Mutating a minibinder against Musa angiotensin-converting enzyme 2

The target is a Musa protein listed as angiotensin-converting enzyme 2, possibly just one domain of it.

Target sequence: MGESSSSASYIRTVQHLIEQCLLFRMSKEECMEALAKHADIKSVITSTVWKELEKENGEFFQAYMKEQEEKAMEVEAAQRMQKILTELASKDYDKEE

Starting binder: SKELKKLADEILDILEDLYSMKEGKEEIEELIEEIEEVIENIDSEDEEDIIESLISIAEKVLSIIKKRFLDRFSSSSKAFFRFFSNRKFN

Every structure and binding outcome here comes from a prediction model rather than a measurement.

1. The first mutant is F69S/F83Y. The binder's Phe69 rests on target Lys71, while its Phe83 sits against target Leu22, Asn57, Phe60 and Phe61. After these mutations, the binder is predicted to gain affinity over the starting design, and it becomes the template for further changes. Ser69 only grazes target Glu74, but Tyr83 keeps most of the old packing and hydrogen-bonds to target Glu19. Adding a hydroxyl while keeping the ring is the likely benefit, though neither mutation is tested alone.

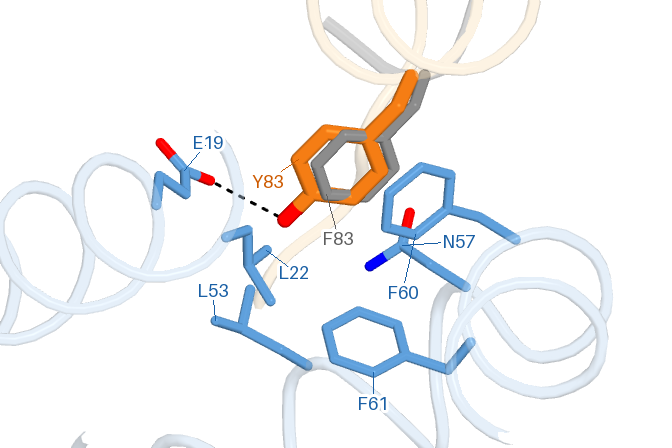
F83Y, with the old side chain in gray, the new one in orange, and target residues including Glu19, Asn57, Phe60 and Phe61 in blue. Only one of the repeated predictions is pictured each time, with dashes for its possible hydrogen bonds; the text goes by what most predictions agree on, which may be fewer bonds.

2. In E48Q/S77T, the binder's Glu48 starts against target Lys95 and near the like-charged Glu97, while its Ser77 has no steady partner. Carrying both mutations, the binder is expected to bind like the template, which stays. Gln48 hydrogen-bonds to target Asp92, and Thr77 brushes target Arg25. Easing the repulsion may simply offset losing the lysine contact.

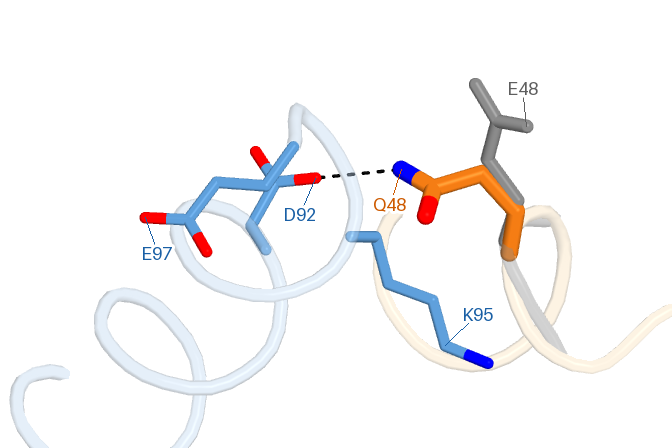
E48Q beside target Asp92, Lys95 and Glu97.

3. E48Q/F80L pairs the same Glu48 mutation with a change to binder Phe80, which touches target Leu22, Leu23, Arg25, Phe60 and Tyr64. The predicted result is parity, so the template is unchanged. Gln48 again bonds to target Asp92, Leu80 retains target Leu22, Arg25 and Phe60, and binder Ser77 gains a hydrogen bond to that arginine. Position 80 apparently does not need a ring.

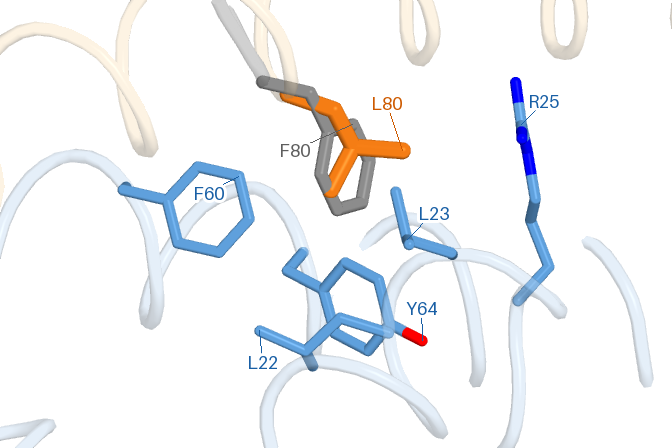
F80L among target Leu22, Leu23, Arg25, Phe60 and Tyr64.

4. D17A/S76F replaces two polar binder residues: Asp17, salt-bridged to target Arg80, and Ser76, hydrogen-bonded to target Arg25. Predicted affinity goes down, and the mutant is dropped. Ala17 makes little contact, though binder Asp13 takes over its bridge. Phe76 reaches target Phe60 and Tyr64, but target Arg25 loses its bonds to position 76 and the backbone of binder Phe73. The bulky ring may unsettle the binder's hold on this arginine.

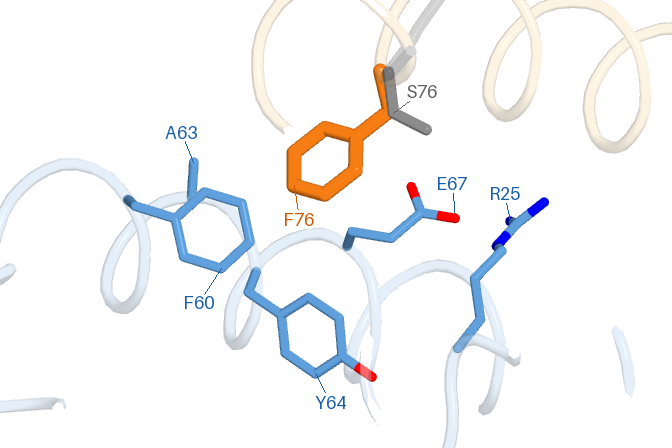
S76F near target Arg25, Phe60 and Tyr64.

5. Next comes E3K/I55T/I65V/Y83K. Binder Glu3 pairs with target Lys91, Ile55 touches target Leu85 and Leu88, Ile65 covers target Glu74, Ala77 and Ala78, and Tyr83 links target Glu19 with the Phe60 patch. After these mutations, the model shows a loss of affinity, so the template stands. Lys3 shifts to target Tyr93, Thr55 keeps only target Leu85, Val65 keeps only target Glu74, and Lys83 hardly reaches target Phe60. Thinner packing probably contributes, but the blame cannot be divided.

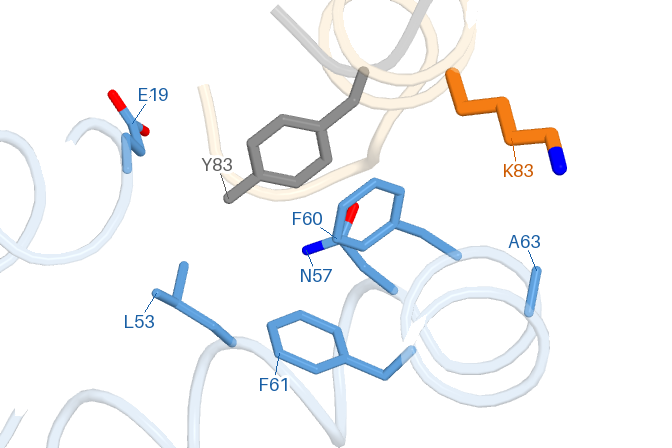
Y83K with target Glu19, Asn57, Phe60 and Phe61.

6. F80V/Y83I changes two binder rings that share target Phe60 and between them extend from target Glu19 to Tyr64. Carrying this pair, the binder is predicted to bind worse than the template, and it is set aside. Val80 touches target Leu23 and Phe60, Ile83 touches only the latter, and binder Arg87 loses its salt bridge to target Glu19. These branched side chains seem too short to span the patch.

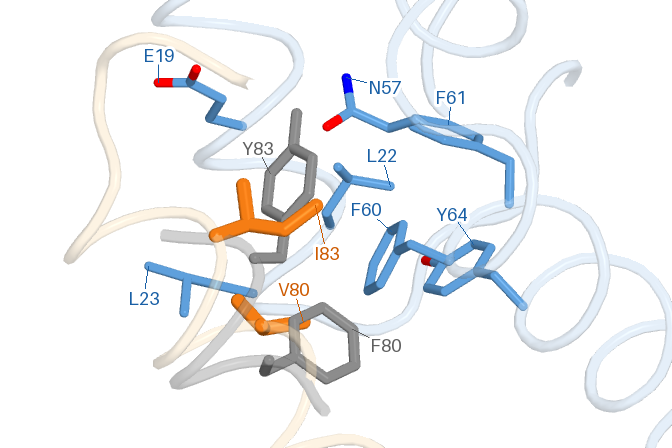
F80V/Y83I with target Glu19, Leu22, Leu23, Phe60 and Tyr64.

7. S76M/F80L alters binder Ser76, which bonds to target Arg25, and Phe80, which lies between that arginine and the target's nearby leucines and aromatics. This mutant gives a predicted affinity gain and becomes the template. Met76 stretches across target Arg25, Phe60, Tyr64 and Glu67, Leu80 packs as in mutant 3, and binder Ser77 supplies the hydrogen bond to target Arg25. Since F80L brings no gain in mutant 3, flexible, nonpolar methionine is the likelier contributor, perhaps helped by its smaller neighbor.

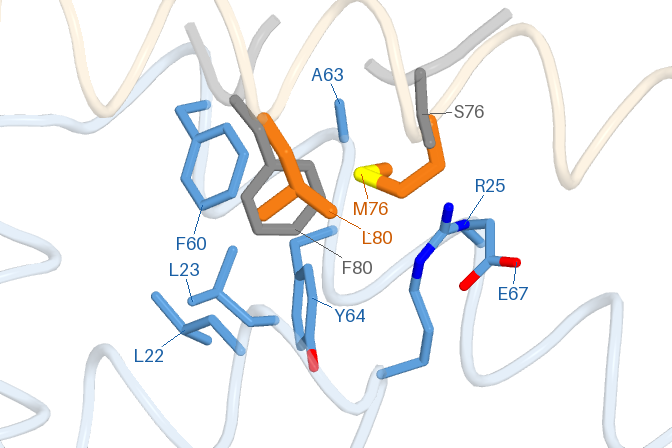
S76M/F80L with target Leu22, Arg25, Phe60, Tyr64 and Glu67.

8. I55S/Y83A changes binder Ile55, which contacts target Leu85, Leu88 and Asp92, and Tyr83, now touching target Glu19, Leu22, Asn57, Phe60 and Phe61. Computed affinity falls sharply, and the template is kept. Ser55 only skims the target's Leu85 and Leu88, Ala83 retains just target Phe60, and binder Arg87 lets go of target Glu19. Stripping packing from two separate patches could explain so large a loss.

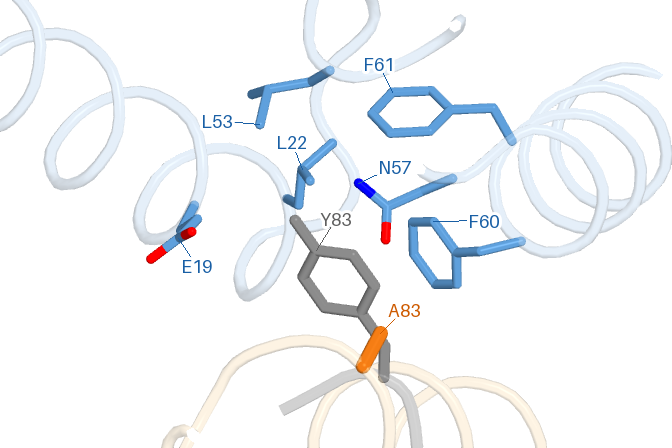
Y83A with target Glu19, Leu22, Asn57, Phe60 and Phe61.

9. In E48R/E59T/R87K/F89L, binder Glu48 starts with no steady contact and Glu59 touches target Leu85. In the binder's tail, Arg87 pairs with target Glu19, and Phe89 lies on target Ile11, Gln15 and Leu53. After these mutations, predicted affinity matches the template's, and none is kept. Arg48 bonds to the backbone of target Lys95, Thr59 grazes target Leu85, Lys87 preserves the salt bridge, and Leu89 finds no lasting partner. The packing at position 89 looks dispensable, unless the new bond masks its loss.

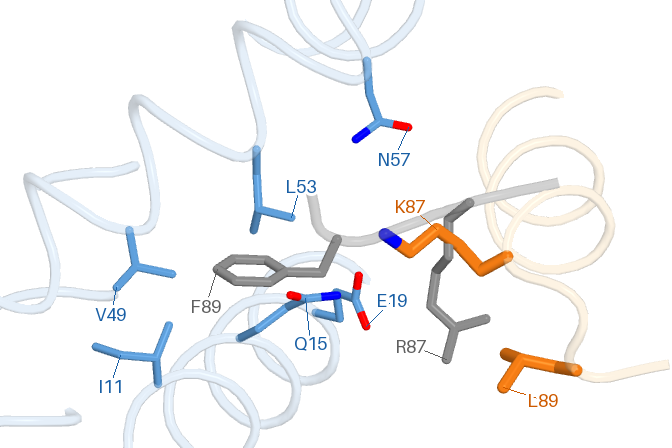
R87K/F89L with target Ile11, Gln15, Glu19 and Leu53.

10. I14T/I55T/S69A/M76L spans the binder's first and third helices. Ile14 touches target Ala77, Arg80 and Met81, Ile55 sits by target Leu85 and Leu88, Ser69 grazes target Glu74, and Met76 covers the patch around target Tyr64. Carrying these mutations, the binder is modelled as binding like the template, which remains. Thr14 adds a hydrogen bond to target Arg80, Ala69 has no steady contact, and Leu76 holds target Tyr64 and Glu67. Thr55 loses target Leu88, but binder Ile51 picks it up, so gains and losses may cancel.

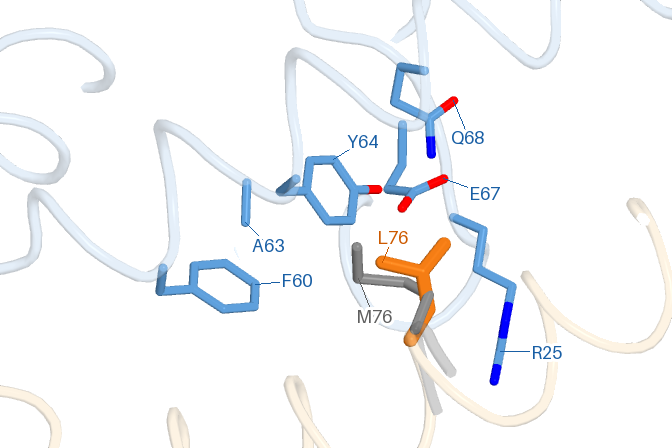
M76L near target Arg25, Phe60, Tyr64 and Glu67.

11. I14P/R72K changes binder Ile14, set against target Ala77, Arg80 and Met81, and Arg72, which salt-bridges target Glu70 and Glu74. The prediction is parity, leaving the template in place. Lys72 keeps those bridges, suggesting that either positive side chain serves. Pro14 keeps its predecessor's partners, although binder Glu10 and Asp17 lose their bridges to target Arg80. Proline usually strains a helix, and the contacts do not explain why it is tolerated here.

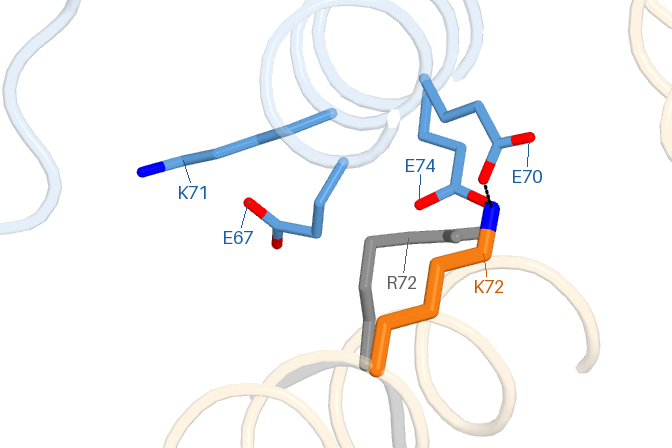
R72K beside target Glu67, Glu70, Lys71 and Glu74.

12. F73M/Y83A replaces binder Phe73, which both leans on target Arg25 and bonds to it through the backbone, and Tyr83, seated between target Glu19 and Phe60. Predicted affinity is far down, and the mutant is discarded. Met73 preserves the backbone bond, but Ala83 scarcely meets target Phe60, and binder Met76 and Ala79 lose that ring too. Y83A is shared with mutant 8, which points to the tyrosine's importance without isolating it.

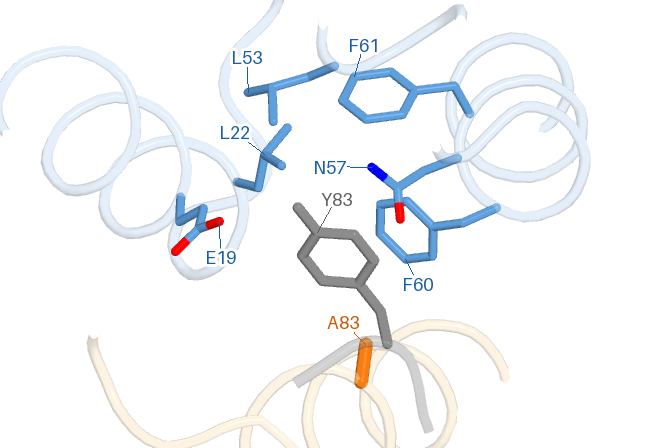
Y83A facing target Glu19, Leu22, Phe60 and Phe61.

13. In I11L/R72Y, binder Ile11 starts against target Met81 and Ile84, and Arg72 among target Glu67, Glu70 and Glu74. After these mutations, the binder shows a large predicted loss of affinity, so the template carries on. Tyr72 hydrogen-bonds to target Glu70 but forms no salt bridges. Leu11 loses target Ile84, and binder Ala58 loses target Met81. Removing a positive charge from an acidic patch is a plausible cause, as is the looser nonpolar fit.

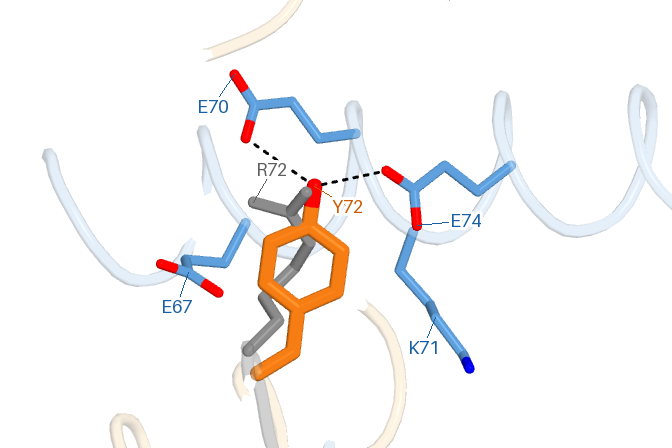
R72Y beside target Glu67, Glu70, Lys71 and Glu74.

14. E3D/M21L/A58V/R68M changes binder Glu3, paired with target Lys91; Met21, on target Glu70, Met73 and Glu74; Ala58, on target Met81 and Leu85; and Arg68, on target Glu74. Carrying this set, the binder is predicted to bind better than the template and replaces it. Asp3 keeps the salt bridge, Leu21 gives up target Glu74, and Val58 and Met68 keep the same partners. Valine may fill the space by target Met81 more snugly, but the contacts offer no clear explanation and no single mutation can take the credit.

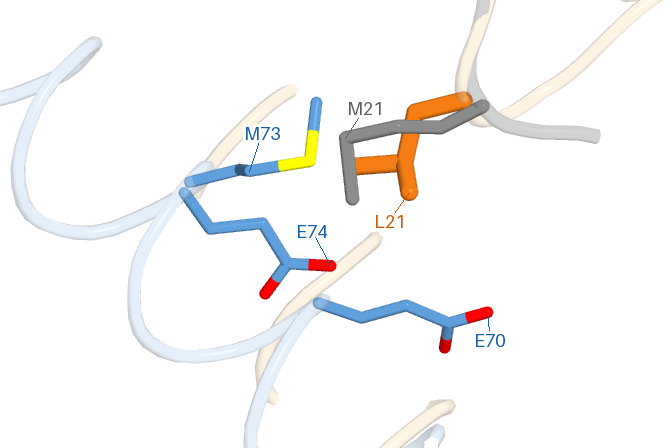
M21L with target Glu70, Met73 and Glu74.

15. I11V/L18Q/L54P/A79V alters four nonpolar binder residues. Ile11 touches target Met81 and Ile84, Leu18 meets target Ala77, Leu54 meets target Leu88, and Ala79 meets target Phe60. The mutant yields a steep predicted loss and is not adopted. All four replacements keep those partners, and Gln18 adds a bond to the backbone of target Met73, yet the start of the binder's first helix loses contacts with target Ile84 and Lys91. Pro54 may distort its helix, or polar Gln18 and smaller Val11 may weaken the packing.

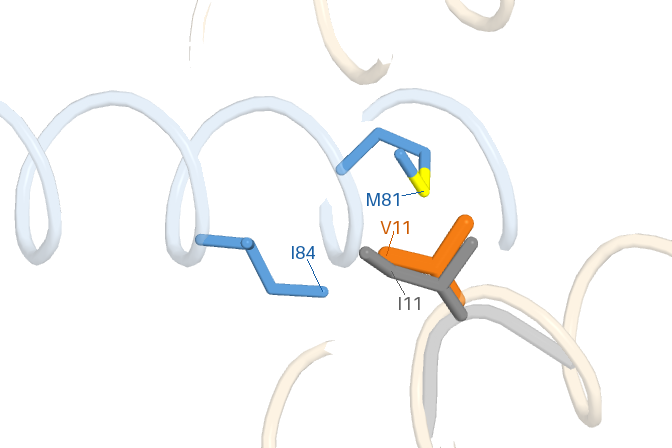
I11V against target Met81 and Ile84.

16. L7V/L54M changes two binder leucines that share target Leu88, with Leu7 also touching target Ile84 and Glu87. Predicted affinity stays flat, and the template is retained. Both new residues still reach target Leu88, and Val7 keeps target Ile84, while binder Asp3 and Leu4 lose target Lys91. Covering the nonpolar surface seems to matter more than holding that lysine.

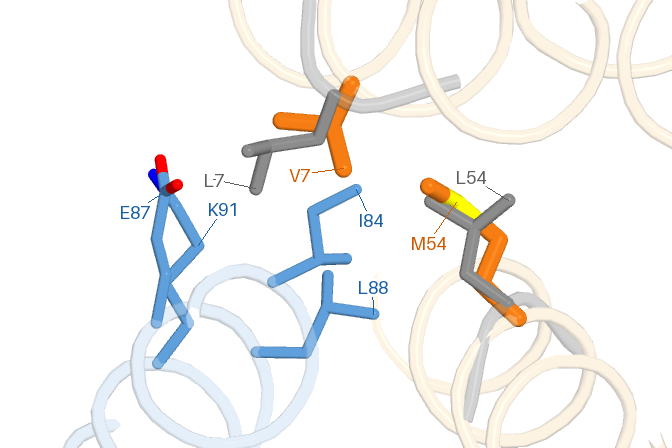
L7V/L54M with target Ile84, Glu87, Leu88 and Lys91.

The best design overall is mutant 14, which carries E3D/M21L/A58V/R68M/F69S/S76M/F80L/F83Y. It is predicted to bind far better than the start, with a confidently modelled interface.

Final sequence: SKDLKKLADEILDILEDLYSLKEGKEEIEELIEEIEEVIENIDSEDEEDIIESLISIVEKVLSIIKKMSLDRFSSMSKALFRYFSNRKFN

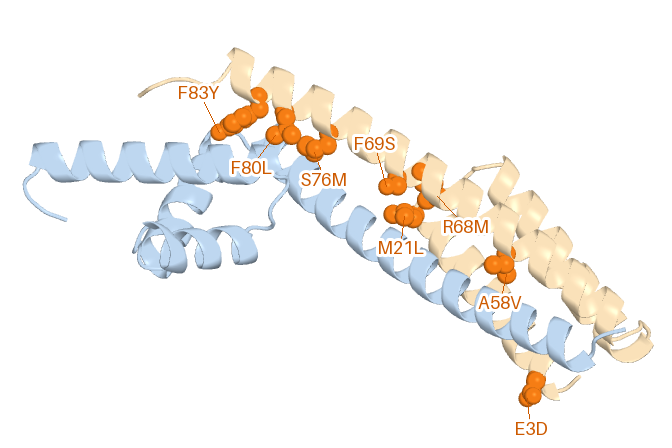
The final complex, with the target in pale blue, the binder in pale orange, and side chains that differ from the start as orange spheres.

So what does this target want? Around target Phe60, the predictions favor tyrosine at binder position 83, where it can pack and also bond to target Glu19. They favor methionine at 76, with leucine apparently tolerated, alongside leucine at 80. Binder Phe73 and Ser77 hold target Arg25, and arginine or lysine at 87 pairs with target Glu19.

Along the target's long helix, the predictions favor arginine or lysine at binder position 72, facing the glutamates. They also favor a nonpolar face, including binder Leu7, Ile11, Leu54, Ile55, Val58 and Ile65, over the stretch from target Ala77 to Leu88. Binder positions 14, 48 and 89 look more forgiving.

The changes to avoid, each seen only alongside other mutations, are losing the ring at 83 or the charge at 72, replacing Ile11, and introducing Phe76, Val80, Ser55, Gln18 or Pro54 into the binder.